# A nanobody against a bacterial DUF4242 protein

The target was a bacterial DUF4242 domain-containing protein, possibly represented here by a single domain. Its binding site spanned helices and adjoining loops, mixing hydrophobic and charged side chains.

Target sequence: MPRYVVERDLPDAGKLSSSDLQGISQKSCDVLEQLGPKVQWVESYVTDDKVYCVYISPDETLIRKHAELGEFPVTSIKEVKTIIDPTTAE

Starting nanobody, 124 residues: EVQLVESGGGLVQPGGSLRLSCAASGRAFSIYIAGWYRQAPGKGRELVAGISALGRRTGYADSVKGRFTISRDNAKNTLYLQMNSLRPEDTAVYYCAFSVQLDISSDPEKYDYWGQGTLVTVSS

This is the structural model for those sequences.
């Protein structure tokens, strides 16, 4: 099943409190429950002004619906074609 | 931490208009649902209007429908309340409130961040 990276412009995302992050995570989980088990949130990387979210989903449509229902900003959605790490050099 | 600064309160005659603003700083403003609450003397805080994080959904108390309009400008980190056709019963301290939730709530305990309030007095 395809993996996607979603880029979100979110000024001052790095200054979000633990309480804010817990609330965002709960909101995301609530929306995922509405969408069903085909879309899975893997993890998100919160930086100073951007959030990069990783999903497993059959297509981009469910990821856009997740953003619409949760009202999360979307800057780009990219399908992961391959994953590399240090073992790839071997 | 969020810093919230309300402005636009004041004295106005019945039938008049005011525009309240709530400026937020140091935060990812677009993650929050937001609302305006008011508290009249001797009463609890009541939800006046709420708006979803990207502004696609709004809700209003029955007492203000058709007269008040909530809006937000996420590029400027600002929440607004346009109040038209003001009545003496609209006299209250108005507070902006923010939270990370899926849906707008009338329960003030669901909101994590509050401004200090701005007084609106509607009197002849």
């Amino acid at each position: 099943m395809p993996r996607y990276v979603v880029e979100r412009d979110l000024p001052d995302a790095g200054k979000l409190s633990s309480s804010d992050l817990q609330g965002i995570s709960q909101k995301s989980c609530d929306v995922l429950e509405q969408l069903g088990p085909k879309v899975q949130w893997v993890e998100s990387y919160v930086t100073d002004d951007k959030v990069y979210c990783v999903y497993i989903s059959p297509d981009e449509t469910l990821i856009r619906k997740h953003a619409e229902l949760g009202e999360f900003p979307v800057t780009s959605i990219k399908e992961v074609k391959t994953i590399i790490d240090p073992t790839t050099a071997e | 931490e969020v810093q919230l600064v309300e402005s636009g309160g004041g004295l106005v005659q019945p039938g008049g208009s005011l525009r309240l603003s709530c400026a937020a700083s140091g935060r990812a403003f677009s993650i929050y649902i937001a609302g305006w609450y008011r508290q009249a003397p001797g009463k609890g805080r009541e939800l006046v209007a709420g708006i979803s994080a990207l502004g696609r959904r709004t809700g209003y108390a029955d007492s203000v429908k058709g007269r008040f309009t909530i809006s937000r400008d996420n590029a400027k980190n600002t929440l607004y309340l346009q109040m038209n056709s003001l009545r003496p019963e609209d006299t209250a301290v108005y507070y902006c409130a923010f939270s990370v939730q899926l849906d707008i709530s009338s329960d003030p305990e669901k909101y994590d961040y509050w401004g200090q309030g701005t007084l609106v007095t509607v009197s002849s």

Numbering runs sequentially along each chain, without an antibody scheme. Nothing was measured experimentally; all structures and binding effects were computational predictions.

Initially, the binder's first complementarity-determining loop, CDR1, covered target Leu10, Leu16 and Ile24 and reached Asp20. CDR2 gathered around target Glu71, while CDR3 lay along the target helix from Asp20 to Val31. Each trial mutated the best design so far, and only mutations that improved on it were carried forward.

## The hydrophobic surface and target Glu71

In trial 1, the A28F and L102W variant was predicted to be a weaker binder than the starting design. CDR1 Ala28 had touched target Leu10 and hydrogen-bonded to the Pro11 backbone, while CDR3 Leu102 had rested against target Lys27 and Val31. The variant could not be placed reliably, perhaps because one or both large rings did not fit.

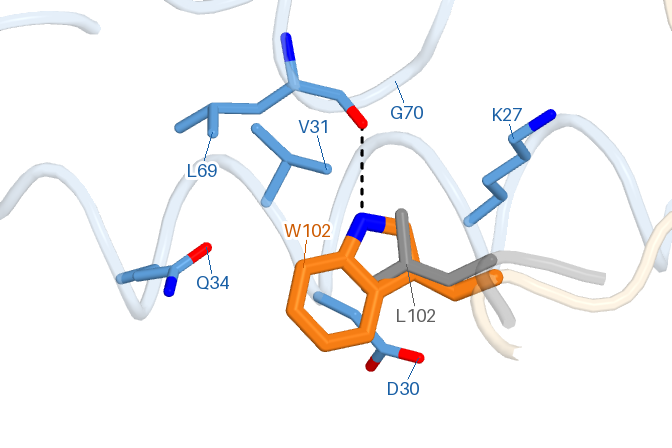
L102W is shown near target Lys27, Val31 and Gln34, with the old side chain gray, the new one orange and target residues blue. Throughout, dashed lines are the polar contacts of just the one model drawn; the text goes by what most predictions agree on, which may be fewer bonds.

When G26I and S52Y were introduced in trial 2, predicted binding was essentially unchanged. CDR1 position 26 lost its glancing contact with target Asp12 and Lys15. In CDR2, Tyr52 lay against target Glu71 where serine had made a hydrogen bond, suggesting that this bond was replaceable.

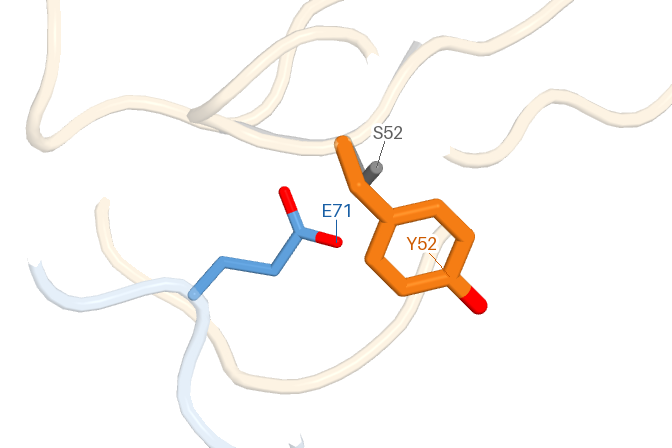
S52Y is shown beside target Glu71.

Trial 3 combined L54A and V100I; modelled binding was preserved. CDR2 Ala54 kept the backbone hydrogen bond to target Glu71, which required no leucine side chain. CDR3 Ile100 still covered target Gly23 and Ile24 and also reached Asp20, while binder Ala28 lost its bond to target Pro11.

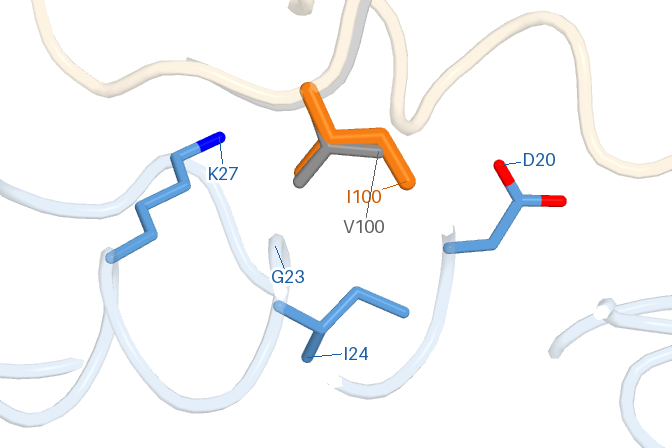
V100I is shown with target Asp20, Gly23, Ile24 and Lys27.

For Y32F and R57H in trial 4, the prediction was no real effect on binding. CDR1 Phe32 stayed against target Asp20 without tyrosine's hydrogen bond, and CDR2 His57 only grazed target Glu71, where arginine had formed a salt bridge. Neither polar interaction seemed essential in this design.

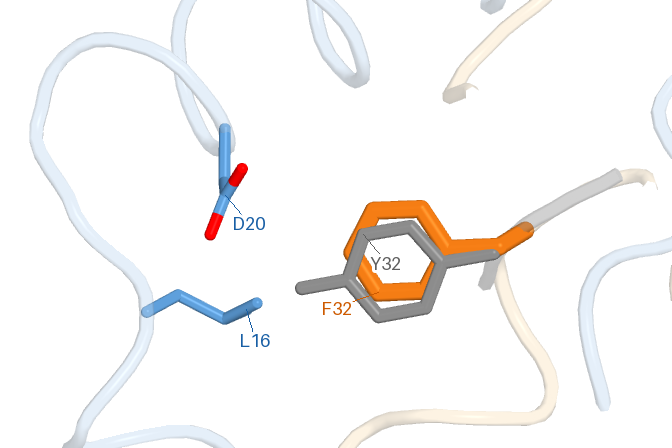
Y32F is shown with target Leu16 and Asp20.

With S52E and R57K in trial 5, engagement with the target was predicted to fade. Binder Ser52 and Arg57 had both bonded to target Glu71, and no dependable binding geometry emerged without them. Lysine retained a positive charge, but the new glutamate may have repelled the target's carboxylate.

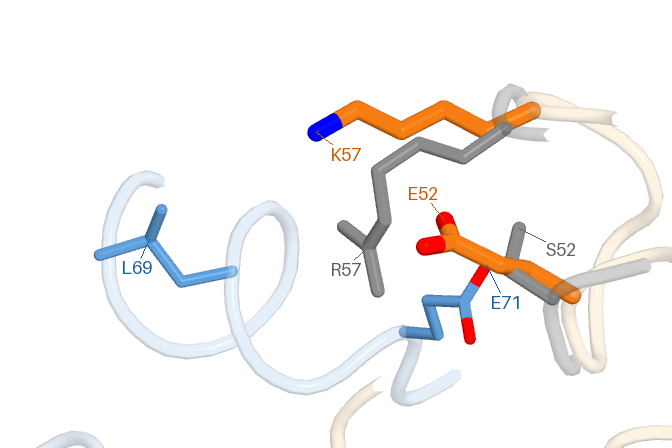
S52E and R57K are shown with target Leu69 and Glu71.

In the S30F and S52Q variant of trial 6, computed recognition of the target was poorer. CDR1 Ser30 had only brushed target Leu10 and Glu71, and binder Ser52 had hydrogen-bonded to the latter. The variant's placement was uncertain, so its contacts offered no explanation.

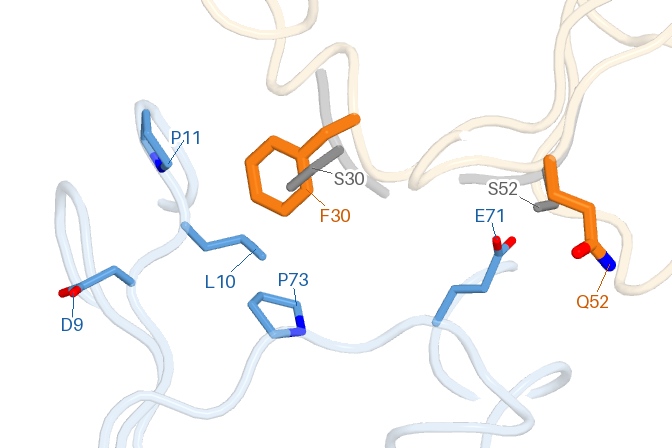
S30F and S52Q are shown near target Leu10, Glu71 and Pro73.

The A28E and I31E variant of trial 7 was predicted to be a far weaker binder than the starting design. In CDR1, Ile31 had nestled among target Leu10, Leu16 and Ile24, with binder Ala28 on the same patch. No convincing complex was found, plausibly because burying carboxylates against hydrocarbon strips away their water without supplying polar partners.

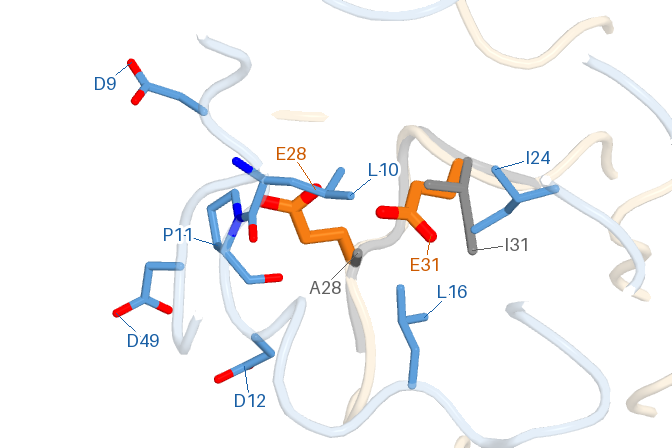
A28E and I31E are laid onto the earlier design's pose, near target Leu10, Pro11, Leu16 and Ile24.

## The polar surface from target Asp12 to Asp20, and the CDR2 loop

When R27Y and D112R were introduced in trial 8, predicted binding improved. CDR1 position 27 exchanged a salt bridge with target Asp20 for ring packing against target Asp12 and Lys15. In CDR3, Asp112 had made no lasting contact, whereas Arg112 touched and hydrogen-bonded to target Ser19. A positive charge probably also suited the neighborhood of target Asp20 better than a negative one. This variant became the best design so far.

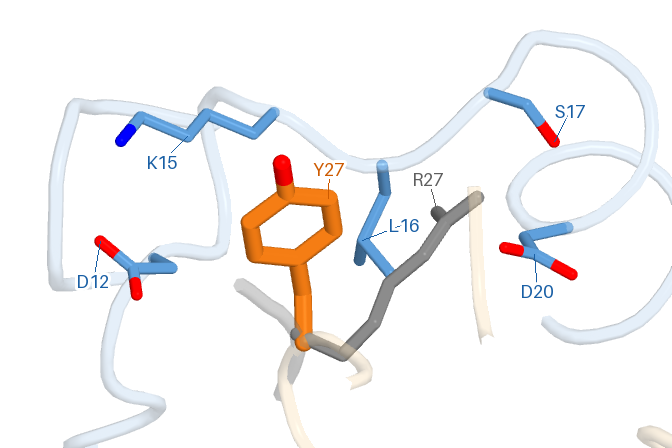
R27Y is shown with target Asp12, Lys15 and Asp20.

Trial 9 added G26L and R56Y; modelled binding was greatly enhanced, and both were kept. Binder position 26 had no stable target contact before or after. CDR2 Tyr56 lay against target Glu71 as arginine had, while neighboring Gly55 gained a backbone hydrogen bond to that glutamate and binder Val100 reached target Asp20. The ring may have settled CDR2, although an indirect contribution from Leu26 could not be excluded.

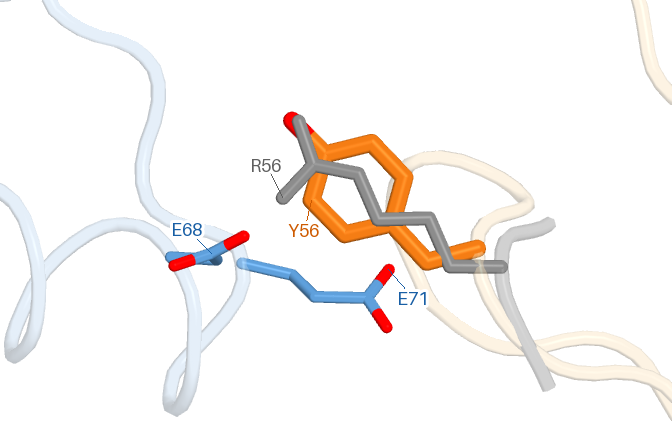
R56Y is shown with target Glu68 and Glu71.

For Y32H and Y113H in trial 10, the prediction was sharply reduced binding. CDR1 Tyr32 and CDR3 Tyr113 had each pressed against target Asp20 and hydrogen-bonded to it, but the shorter histidines scarcely reached it. Binder Ile31 also lost target Leu16, and binder Gly55 its bond to target Glu71, suggesting a disturbance across the interface.

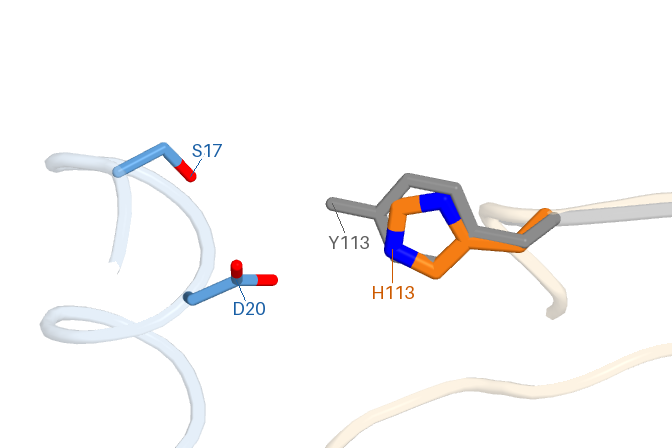
Y113H is shown with target Ser17 and Asp20.

With Y27R and R112D in trial 11, engagement was predicted to fall steeply. These mutations restored the starting residues. Binder Arg27 still contacted target Asp12 and Lys15, even bonding to the latter's backbone, but binder Asp112 lost the link to target Ser19. Binder Val100 and Tyr113 also stopped packing against target Asp20. The reversal supported the Tyr27 and Arg112 pair without separating their contributions.

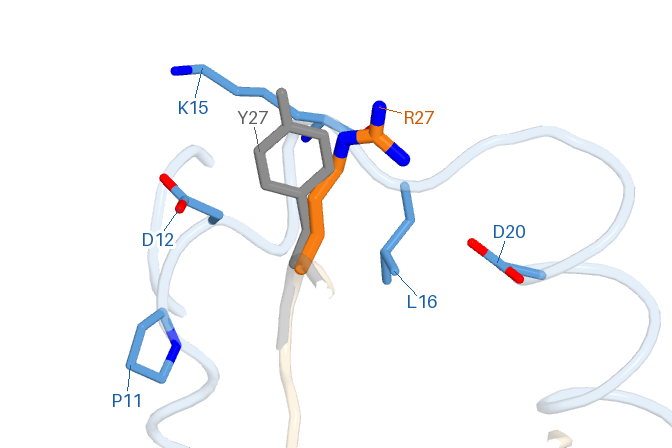
Y27R is shown with target Asp12, Lys15 and Leu16.

In the S52G and Q101M variant of trial 12, computed recognition was better, and both mutations were carried forward. Binder Gly52 gave up serine's hydrogen bond to target Glu71, but binder Tyr56 gained a backbone bond to it, and Leu54 reached target Phe72 and Pro73. CDR3 position 101 only skimmed target Lys27 either way. Glycine's conformational freedom may have let CDR2 fit more closely, though it was not tested alone.

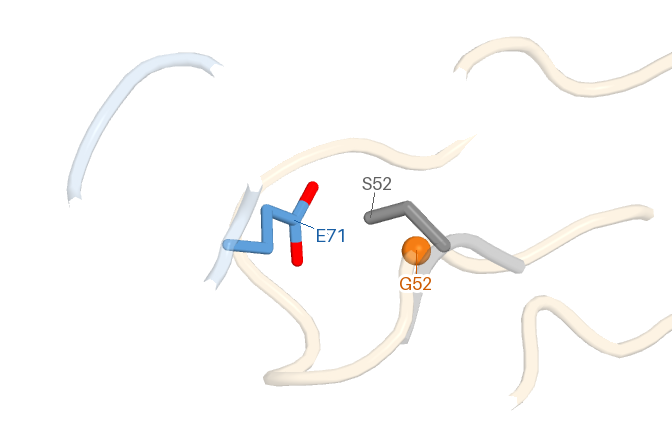
S52G is shown beside target Glu71.

## CDR3 and the helix around target Gly23

The V100R and M101G variant of trial 13 was predicted to be a far weaker binder than the best design so far. Binder Arg100 gained a salt bridge with target Asp20 but lost valine's contact with target Ile24, while binder position 101 remained marginal. The charge pair may have been a poor exchange for hydrophobic packing, or glycine may have loosened CDR3.

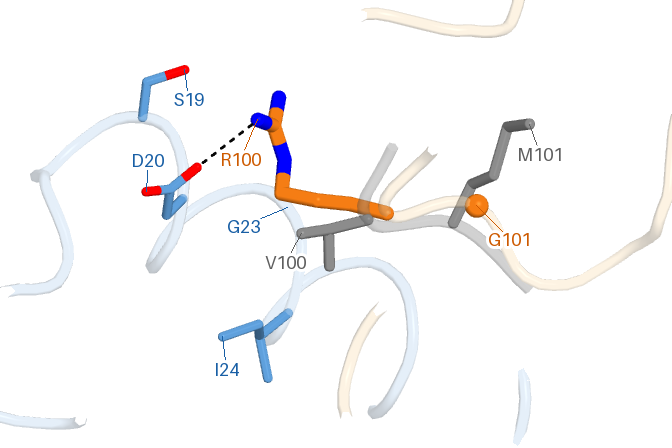
V100R and M101G are shown with target Asp20, Gly23 and Ile24.

When V100I and Y113F were introduced in trial 14, predicted binding stayed about the same. Binder Ile100 covered target Asp20, Gly23 and Ile24 just as valine had, consistent with their similar branched, nonpolar shapes. Binder Phe113 and Tyr32 both lost steady contact with target Asp20, at no evident net cost.

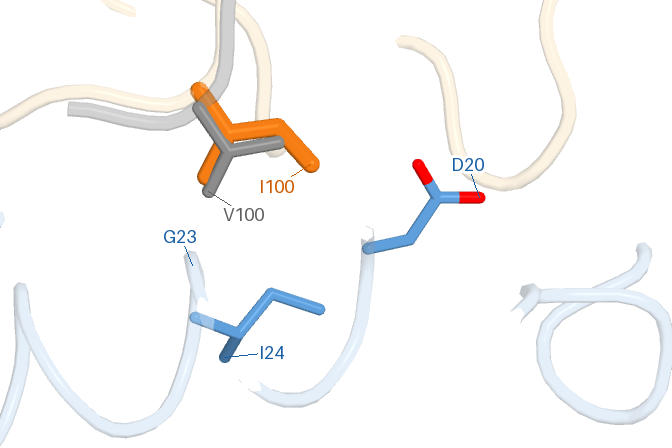
V100I is shown with target Asp20, Gly23 and Ile24.

Trial 15 paired A34S with Y113F; modelled binding was preserved. CDR1 position 34 made no persistent target contact with either side chain. Binder Phe113, lacking the hydroxyl that had bonded to target Asp20, only brushed it, again suggesting a dispensable hydrogen bond.

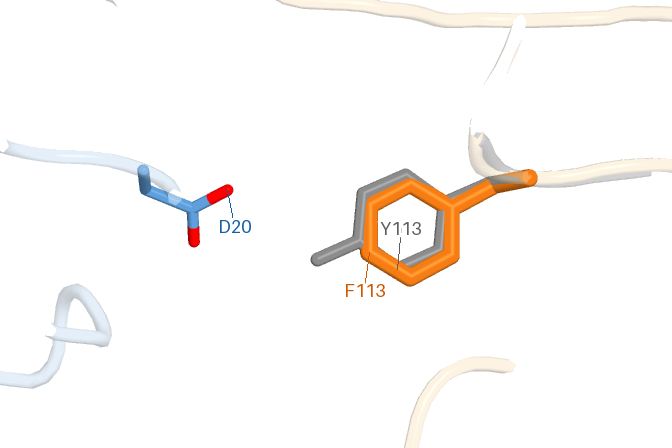
Y113F is shown beside target Asp20.

For A53Y and V100D in trial 16, the prediction was greatly reduced binding. CDR2 Ala53 had bonded through its backbone to target Glu71, and binder Val100 had covered target Asp20, Gly23 and Ile24. The variant had no trustworthy placement. Aspartate probably clashed with this partly acidic, partly nonpolar surface, and tyrosine may have crowded CDR2.

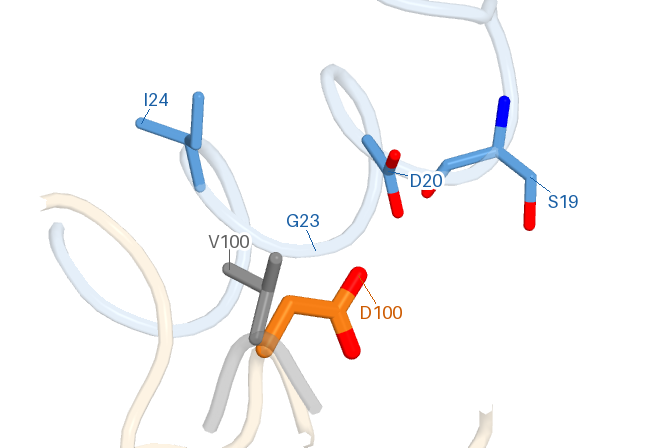
V100D is laid onto the earlier design's pose, near target Asp20, Gly23 and Ile24.

## CDR1 and its neighboring loops

With Y32W and Y113F in trial 17, engagement was predicted to remain steady. Both binder positions lost their hydrogen bonds to target Asp20, although Trp32 still lay against it. Binder Tyr27 now bonded to that aspartate and touched target Leu16, which may have compensated.

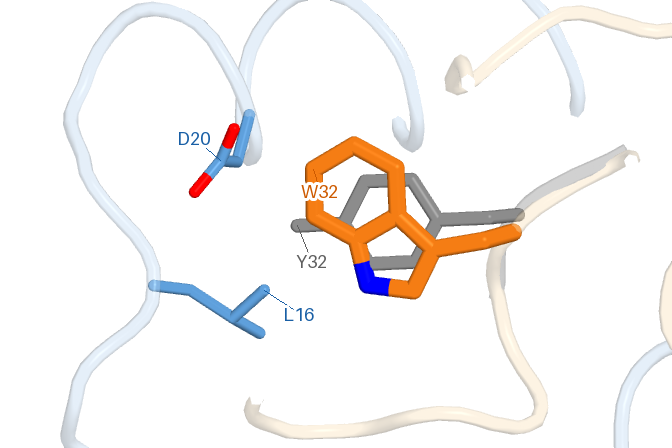
Y32W is shown with target Leu16 and Asp20.

In the Y32S and R57L variant of trial 18, computed recognition was much poorer. Binder Tyr32 had held target Asp20, while Arg57 had contacted target Leu69 and formed a salt bridge with Glu71. No reliable complex emerged. Losing the ring was a plausible cause, but the arginine, though replaceable in trial 4, had since acquired further contacts and may also have mattered.

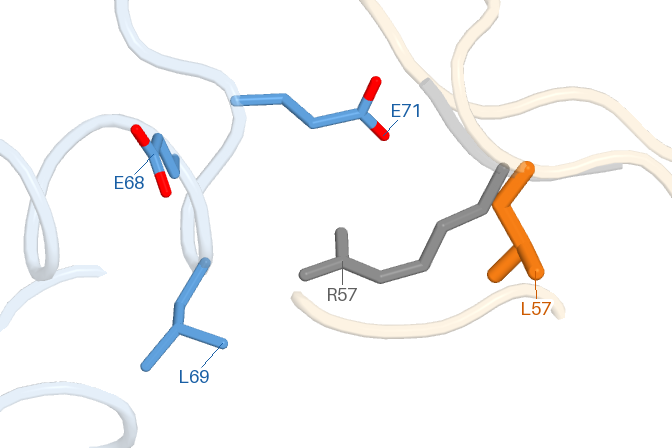
R57L is shown with target Glu68, Leu69 and Glu71.

The A28L and L54A variant of trial 19 was predicted to be a far weaker binder than the best design so far. Binder Leu28 spread onto target Ala13 but lost the backbone bond to Pro11, and binder Ile31 lost target Leu10. Binder Ala54 no longer reached target Phe72 or Pro73, and its neighbors Gly55 and Tyr56 lost their backbone bonds to target Glu71. Either mutation could have been responsible, because L54A had been tolerated in trial 3 before those CDR2 contacts existed.

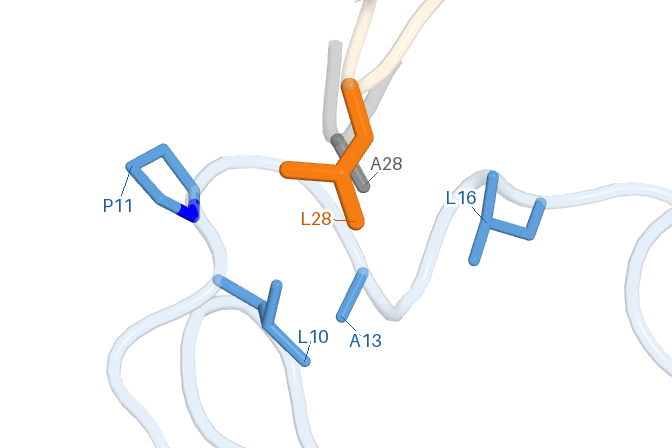
A28L is shown with target Leu10, Pro11, Ala13 and Leu16.

## The whole interface

The best design overall came from trial 12 and carried G26L, R27Y, S52G, R56Y, Q101M and D112R. It was predicted to bind far better than the start, with a confidently modelled interface.

Final sequence: EVQLVESGGGLVQPGGSLRLSCAASLYAFSIYIAGWYRQAPGKGRELVAGIGALGYRTGYADSVKGRFTISRDNAKNTLYLQMNSLRPEDTAVYYCAFSVMLDISSDPEKYRYWGQGTLVTVSS

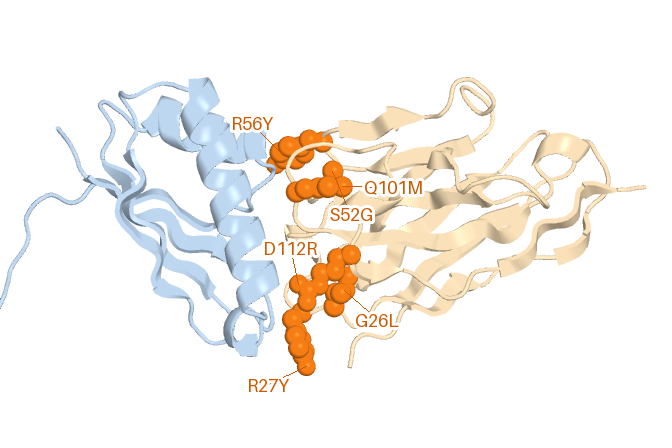
The final complex is shown with the target pale blue, the binder pale orange and side chains that differ from the start as orange spheres.

Because mutations came in pairs, preferences at single positions remained inferences. On the target's hydrophobic patch, the predictions favored a small binder Ala28 and a nonpolar Ile31. Along the helix they favored binder valine or isoleucine at 100, with Leu102 retained against target Lys27 and Val31.

Between target Asp12 and Asp20, they favored binder Tyr27 together with Arg112, and a large aromatic ring at 32, where tyrosine, phenylalanine and tryptophan all served. The hydroxyls of binder Tyr32 and Tyr113 appeared optional. Around target Glu71, they favored backbone hydrogen bonds from a CDR2 containing Gly52, Leu54, Tyr56 and Arg57, with Leu26 and Met101 as companion changes of unresolved value.

The changes to avoid, on these predictions, were bulk or negative charge at binder position 28, acid at 31 or 52, either charge at 100, and smaller polar residues at 32. Keeping nonpolar packing and the fit of the CDR2 backbone generally appeared more valuable than keeping any particular side-chain hydrogen bond.